# Shaping a nanobody against a response regulator

The target is a response regulator, or possibly one domain of it. The binding site lies toward its C-terminal end, on several helices and a short connecting loop.

Target sequence: MSSVHNTPNFDGWRALILHRPHQNVDALFAQCARIGIAAEQAWPDFPRDRSAEEFNVLLIDADMGHDEQFPWRQGEAPLPMIALIGSEAPGRIAWTIAQGADAQLLKPIGSAGLYSALMVASHSFVRRRALDRDVAALKDRLARRQELAEATALLMLRKNCGASEAYQHLRLTAMSRSCSIEDVAAAIVQEFENHGLKNADHGR

Starting nanobody: QLQLVESGGGLVQAGGSMRLSCAASRNKFFDEMGWHRQAPGKQRELVAKIEDKGPQFADSVKGRFTISRDNTKNTVYLQMNSLKVEDTAVYYCAAITILGIFAYWGQGTQVTVSS

Here is the predicted structure of the unmutated complex.
Amino acid sequence: MSSVHNTPNFDGWRALILHRPHQNVDALFAQCARIGIAAEQAWPDFPRDRSAEEFNVLLIDADMGHDEQFPWRQGEAPLPMIALIGSEAPGRIAWTIAQGADAQLLKPIGSAGLYSALMVASHSFVRRRALDRDVAALKDRLARRQELAEATALLMLRKNCGASEAYQHLRLTAMSRSCSIEDVAAAIVQEFENHGLKNADHGR
Amino acid sequence: QLQLVESGGGLVQAGGSMRLSCAASRNKFFDEMGWHRQAPGKQRELVAKIEDKGPQFADSVKGRFTISRDNTKNTVYLQMNSLKVEDTAVYYCAAITILGIFAYWGQGTQVTVSS
């Protein structure tokens, strides 16, 4: 047997099955029990009195599903999502793609298949969450660079100096205070917005 | 809103020494920090300031007073030695921000030099 570290463990997970009562749902309950997952069934909507954070995975009915079932924007599910597909009609497949399903499981649901769907969905979800975090971090870095440029320009105007000299002033100030140059820049921009804009609007 | 807090004032005998401190909010950045004073019936005058080019002093206190900054504490100090009765005044901390157009003042601390 390989190491326990190489085997994904879903024991203790909570699943929500967004599907009408059906023998497919009964089969999913049985598979969840074998894996150690506590499953709940709801239909048609994600329960309004519940949070997505209460669950580790969402199973959705692709055959009867619709956009209004979910409290999040299309494609932005905050947990792994598995589509349950009976009809392979192109429109239903397109719908599952638009919802951002992380994996799929074909109907009729038998005694196997959920574990592999969980592995795929969990992996896909982790990757898309990591990408979202990377994009957010890059946007934050861009905003901080824009603020630094603004502070530099303000110093150039107020000190009647070139950009290189203004930037050096920011750097030396940050060094003397043991803080980041971005901290200094933010404080300068805030100071100008709090006082300088009001004075400039009123003239001299 | 108050950004500068003075401490260290009081009563001292002529010839004595006294140290004033002025702490600024850590989220404020100043190019210049210093001290002014106002004696009864007189106008407020510069005593000492410290900026990138170093300290500067009023002629009346040169050689007797020193000024220093602790940038990590965002604090400026005025060491006053060989005090004279004419040094009696309310001493105010003042600072000019890195943009050079905003000045902040403390509430003042009384220094009284008795003969």

Numbering runs sequentially along each chain, not by an antibody scheme. Residues named here from 154 upward are the target's, and those up to 104 are the nanobody's. All structures and binding effects come from a computer model, and none is measured.

Each design is made from the best one so far, called the reference, and compared with it. The starting nanobody is the first reference.

## CDR1 and CDR3 against the helices

What does R26->K + D31->E + Y104->H do? The nanobody's R26 has a backbone hydrogen bond with the target's R177, D31 forms a salt bridge with K159 and a hydrogen bond with H169, and Y104 grazes H195. Computed binding goes down sharply, and the model cannot place the nanobody reliably. Glutamate's extra length may upset the geometry at position 31, though the other mutations could share the blame.

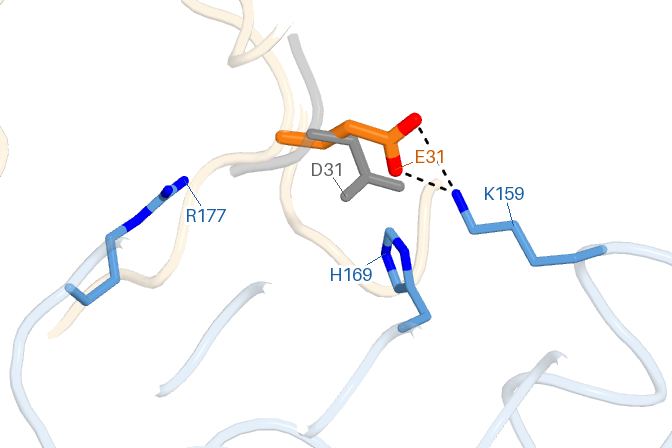
D31->E is shown near K159, H169 and R177, with the old side chain gray, the new one orange and target residues blue. Here and below, any dashes link polar atoms that lie close in one sampled model; the text follows the consensus of the predictions, so the two can differ.

How does N27->I + F29->D + L99->I fare? N27 only brushes the target, F29 rests against T173, R177, C179, V184 and A187, and L99 meets L154, I188 and F192. The design badly underperforms in silico and has no dependable pose. A charge on the largely nonpolar patch under F29 is a plausible cause, as is the altered branching at 99.

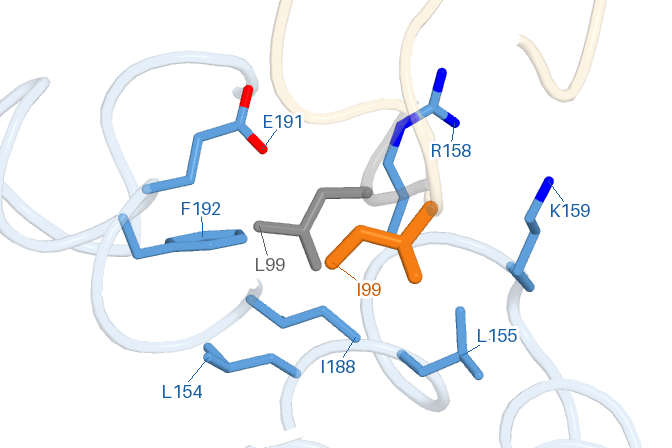
L99->I is shown among target residues including L154, I188 and F192.

What about F29->I + I98->L + F102->V? Alongside F29's patch, I98 touches H169, T173 and I188 and has a backbone hydrogen bond with K159, while F102 lies on E191 and H195. The combination is predicted to be harmless but no real gain, so the reference stays.

The nanobody shifts, with I29 on V184, V102 on H195, and L98 touching I188 and making a backbone bond with E191. R177 loses its backbone bonds with R26, K28 and N71 but gains one with F30, and D52 now pairs with R177 and T173. These gains may offset the losses.

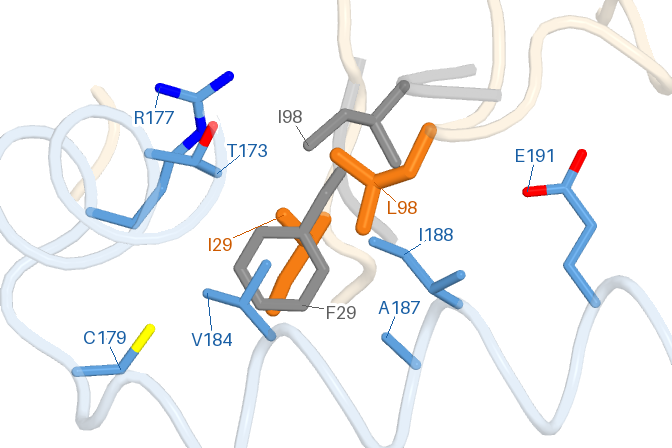
F29->I and I98->L are shown with target R177, V184, I188 and E191.

What follows from R26->Y + L99->T, which replaces a partner of R177 and the leucine against L154, I188 and F192? It is predicted to weaken binding greatly, leaving the pose uncertain. Small, polar threonine probably covers those hydrophobic residues poorly, although its effect is not isolated.

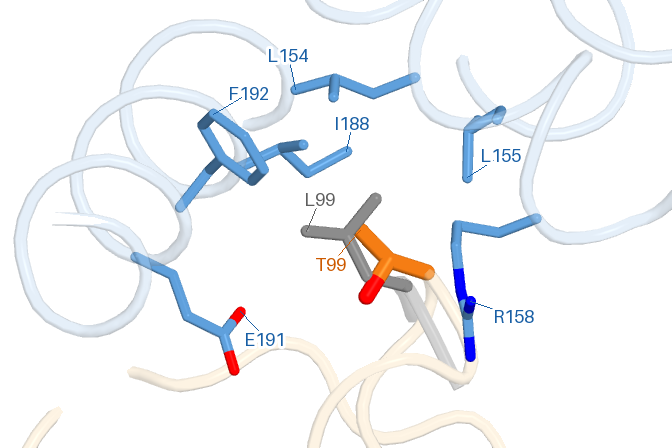
L99->T is shown beside target L154, L155, I188 and F192.

How does the site respond to I98->R + F102->Q, where I98 lies against H169, T173 and I188, and F102 against E191 and H195? The pair is predicted to be very harmful, and no trustworthy pose emerges. Both mutations give up nonpolar packing surface, and arginine may also be repelled by the target's K159.

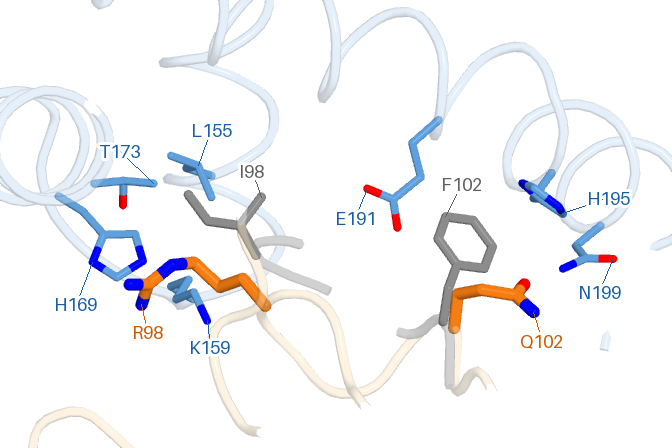
I98->R + F102->Q is laid onto the reference pose near target K159, H169, E191 and H195.

What does F29->I do alone, on the patch running from T173 to A187? Computed binding falls steeply, with no reliable placement. In this background, isoleucine apparently cannot replace the ring's broad contact. The same mutation is tolerated alongside I98->L + F102->V, so its effect depends on its company.

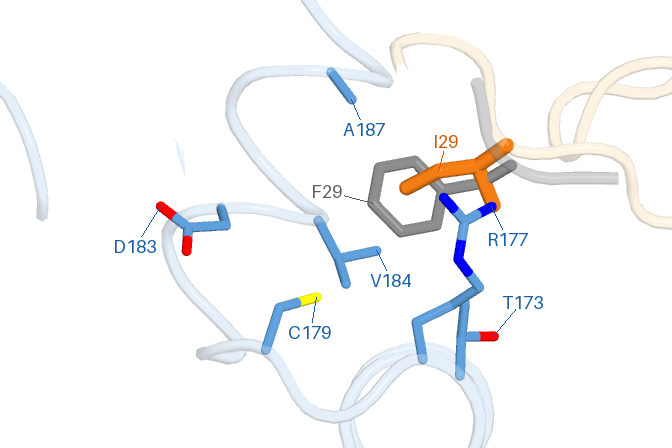
F29->I is shown with target T173, R177, C179, V184 and A187.

And F29->R, on that same patch? This design is predicted to bind more weakly, though the drop is less severe. Its pose is also uncertain. A positive charge probably suits neither nonpolar V184 and A187 nor the neighboring R177.

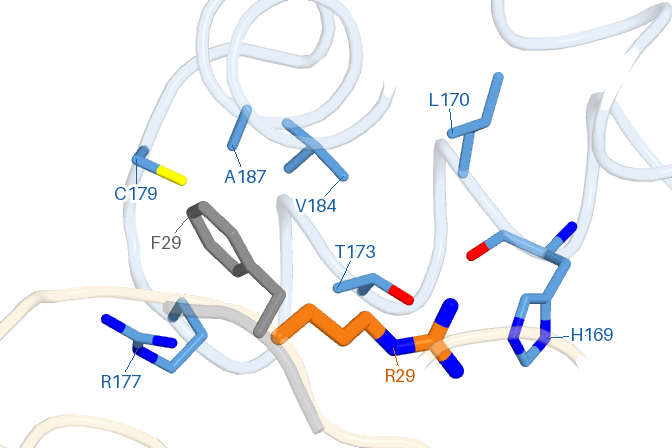
F29->R is laid onto the reference pose near target T173, R177 and V184.

## The rim and the loops beside it

What happens with Y104->M, at a tyrosine that only skims H195? The design underperforms in silico. M104 makes no lasting contact, and elsewhere R26 and N74 lose their contacts with R177 and N71 its packing on S176. The tyrosine may help position the nanobody indirectly, since its own contact explains little.

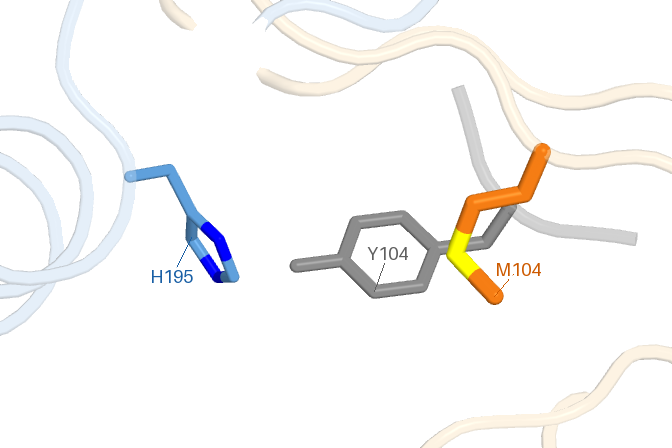
Y104->M is shown beside target H195.

Where does F29->Q + L99->Q + F102->L lead? The old side chains cover the surfaces around V184, F192 and H195, respectively. Computed binding goes far down, and the model settles on no clear pose. Polar amides at two hydrophobic contacts are the likely, though unseparated, cause.

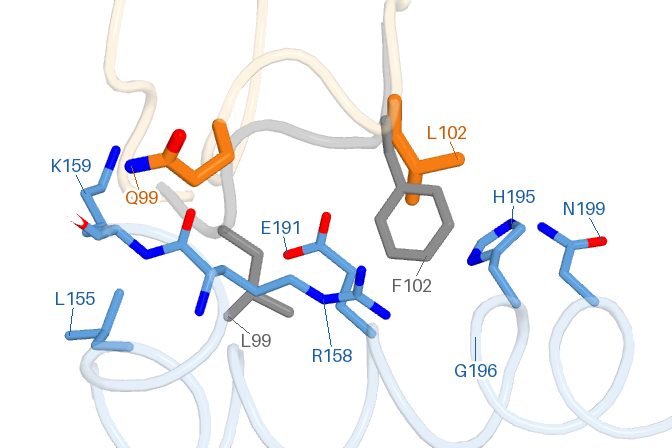
L99->Q and F102->L are laid onto the reference pose near target L155, R158, E191 and H195.

Is F29->Q + Y104->L any different? It leaves L99 in place while changing the ring over V184 and the light contact with H195. It too is predicted to be very harmful, without a credible pose. Either mutation could contribute, since each position has already proved sensitive alone.

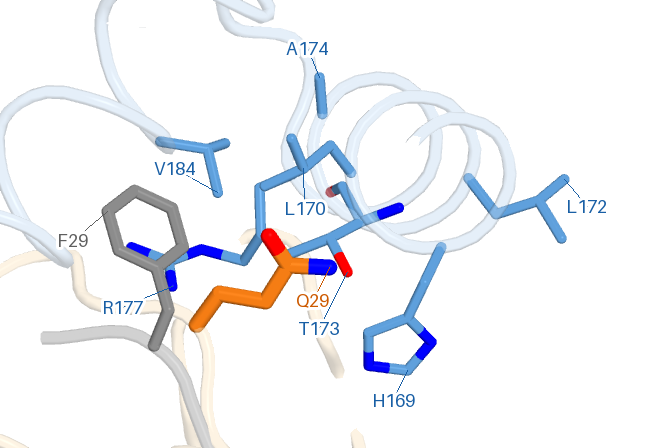
F29->Q is laid onto the reference pose near target T173, R177 and V184.

What comes of R26->T + F29->G + D52->R? R26 and F29 both contact R177, while D52 in CDR2 just reaches H169. The design is predicted to bind much more weakly and cannot be placed with confidence. Glycine removes the side chain at 29 and may loosen CDR1, though the other mutations may matter too.

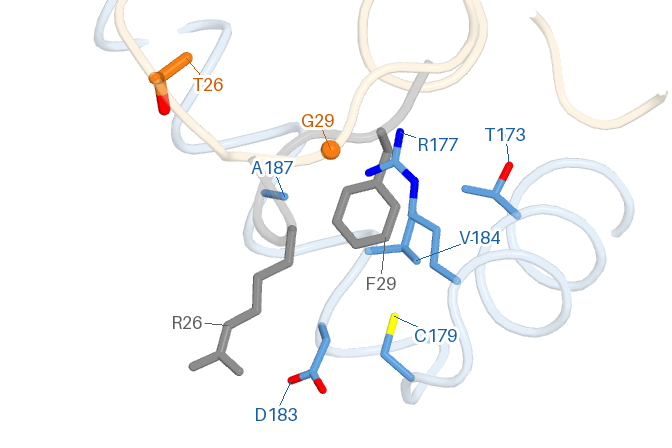
F29->G and R26->T are shown with target R177, C179, D183 and V184.

How does CDR3 take T97->Y + I98->Y + Y104->T? T97 touches and hydrogen bonds with E191, I98 lies between H169, T173 and I188, and Y104 sits at the edge near H195. The design underperforms heavily in silico, with its pose unresolved. Adjacent tyrosines may be too bulky for this space.

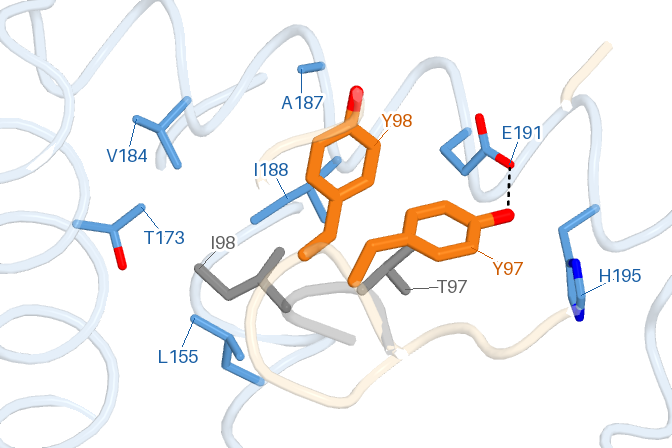
I98->Y and T97->Y are shown with target T173, V184, I188 and E191.

## CDR2 near the target's H169

What does D52->V do, replacing an aspartate that hardly meets H169? It is predicted to strengthen binding, and this design becomes the reference. V52 rests on the target's L172, which suggests that a small hydrophobic side chain makes better use of this surface.

Other contacts adjust as well. I98 gains a backbone bond with E191, and framework N71 trades its packing on S176 for a hydrogen bond to that residue's backbone and contact with R177. R26 lets go of R177, and F29 of T173.

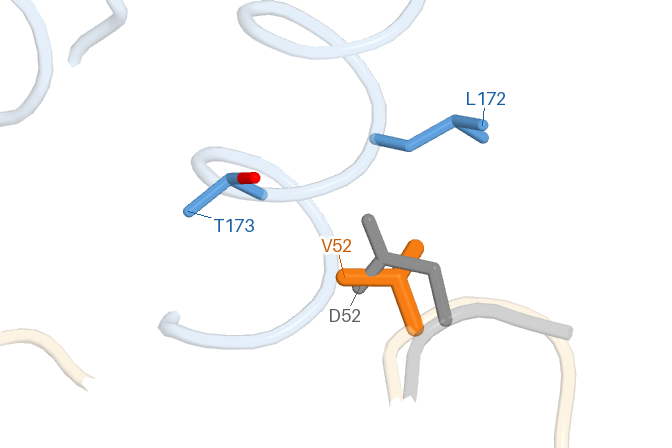
D52->V is shown near target L172 and T173, with the old nanobody laid onto the new pose.

## The surfaces around the target's R177 and E191

With V52 in place, how does F29->I + I101->L + F102->V fare? F29 now covers R177, C179, D183, V184 and A187. I101 touches R158, E191, F192 and H195, and F102 meets E191, N194, H195 and K198. Computed binding drops a long way, and no pose is convincing. Losing both aromatic rings may remove too much packing.

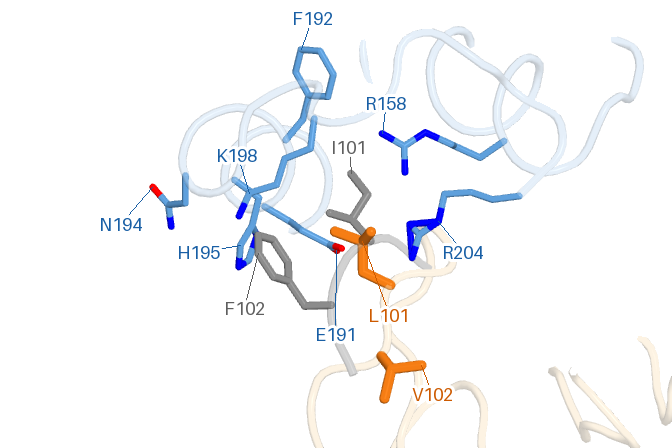
I101->L and F102->V are shown with target R158, E191, F192, N194 and H195.

What about K28->I + F29->I + T97->G? K28 has a backbone bond with R177, F29 spans its patch, and T97 hydrogen bonds with E191. The set is predicted to weaken binding severely. I28 has no stable contact, I29 holds only R177, and G97 scarcely reaches E191. F30 moves onto C179, D183 and V184, while D31 loses K159 and H169. CDR1 seems to rearrange at the cost of its polar anchors.

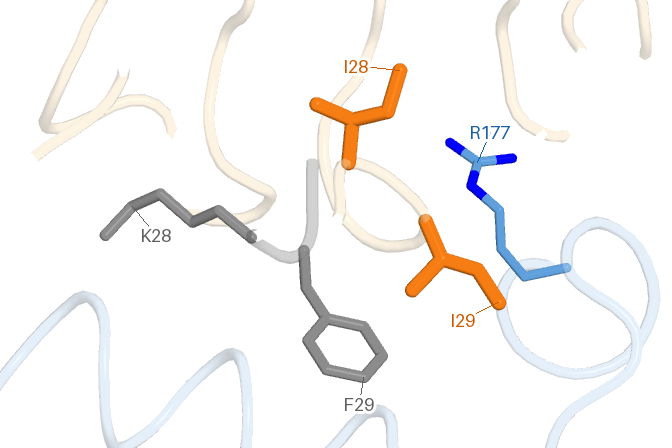
F29->I and K28->I are shown near target R177, with the old nanobody laid onto the new pose.

What is the effect of I98->L + I101->L, which changes only side-chain branching? I98 touches I188 and has backbone bonds with K159 and E191. I101 has its own backbone bond with E191 and lies among R158, F192 and H195. The design outperforms the reference in silico and replaces it.

L98 keeps I188 and E191 but loses the bond with K159, and L101 retains the same partners. The contacts do not explain the gain, though leucine's shape may fit more comfortably at one or both positions.

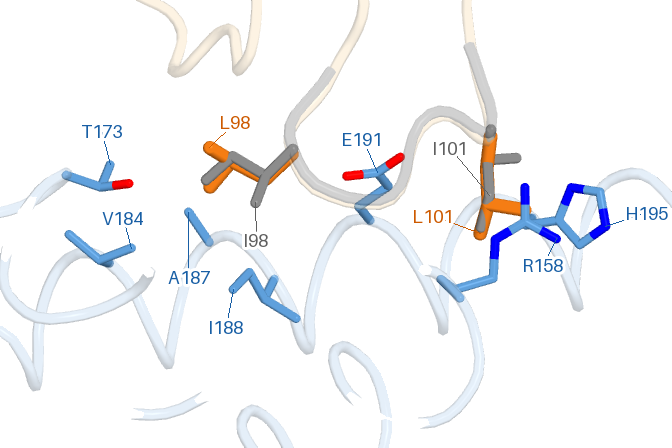
I98->L + I101->L is shown with target R158, V184, I188, E191 and H195.

How does F29->I + M33->E + A103->E behave in this background? F29 lies across R177, C179, D183, V184 and A187, whereas neither M33 nor A103 contacts the target consistently. Computed binding goes up, and all three mutations are carried into the new reference.

I29 keeps the patch except for C179, E33 forms a salt bridge with R177, and E103 finds no steady partner. R177 exchanges its bonds with N27 and K28 for a backbone bond with F30, and framework R69 engages S176 and R177. The salt bridge is a plausible contributor, but no design isolates it. Both designs that tolerate I29 also carry L98, hinting that these positions cooperate.

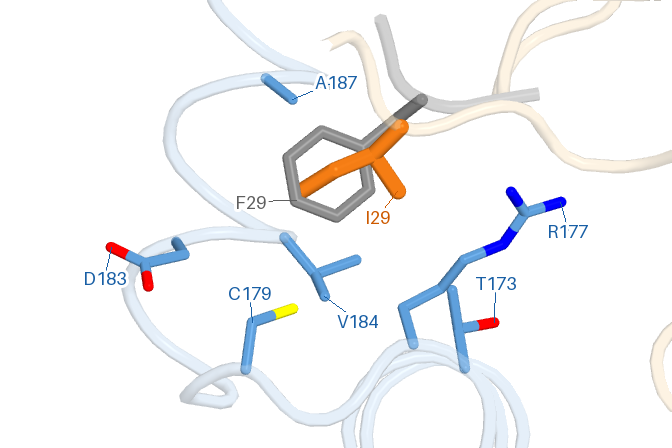
F29->I is shown with target R177, C179, D183, V184 and A187.

What does I29->R + F30->G + L98->V bring? I29 and L98 both touch V184 and A187, L98 also meets I188, and F30 has its backbone bond with R177. This design is predicted to bind far more weakly, so the reference stands. R29 and G30 only graze the target. V98 keeps I188 and makes backbone bonds with K159 and E191, but no longer covers V184 or A187. Uncovering that nonpolar patch probably accounts for much of the loss.

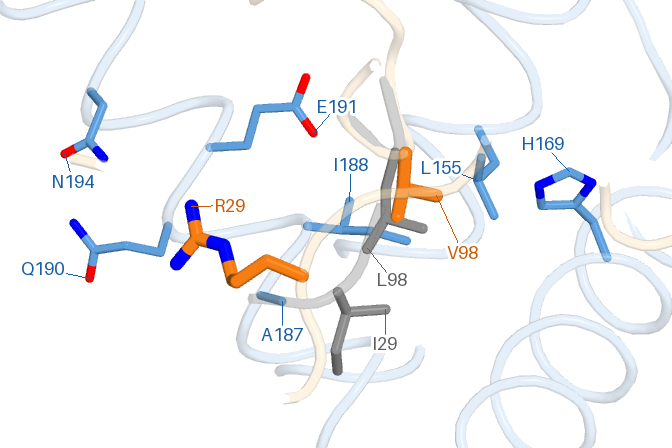
L98->V and I29->R are shown with target H169, A187, I188 and E191.

## The whole interface

The best design carries F29->I + M33->E + D52->V + I98->L + I101->L + A103->E. It is predicted to bind far more tightly than the starting nanobody, and its interface is modelled with confidence.

Final sequence: QLQLVESGGGLVQAGGSMRLSCAASRNKIFDEEGWHRQAPGKQRELVAKIEVKGPQFADSVKGRFTISRDNTKNTVYLQMNSLKVEDTAVYYCAAITLLGLFEYWGQGTQVTVSS

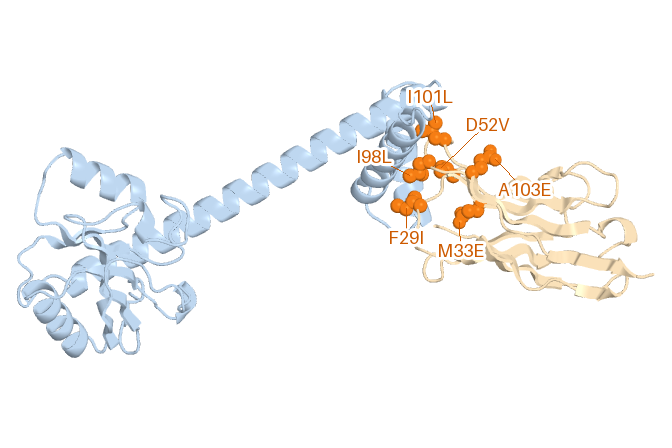
The final complex shows the target in pale blue and the nanobody in pale orange, with side chains that differ from the start as orange spheres.

The predictions favor a hydrophobic CDR3 laid along the target's helices. L98 covers V184, A187 and I188, L99 reaches L154, L155 and F192, L101 lies by R158 and H195, and F102 meets N194 and H195. The target's E191 ties this loop down through a hydrogen bond with T97 and backbone bonds with residues 98 to 101.

In CDR1, they favor a hydrophobic residue at 29, either phenylalanine or, with suitable accompanying mutations, isoleucine. Acidic side chains face the target's positive charges, D31 at K159 and E33 at R177, while framework R69 and N71 hold S176. In CDR2, valine at 52 against L172 is the one predicted gain traced to a single mutation.

The predictions discourage charged, polar or glycine replacements at 29, and the loss of Y104 despite its slight contact. Designs with polar residues at 98, 99 or 102, tyrosines at 97 and 98, or glycine at 97 also underperform in silico, although that evidence comes from combined mutations.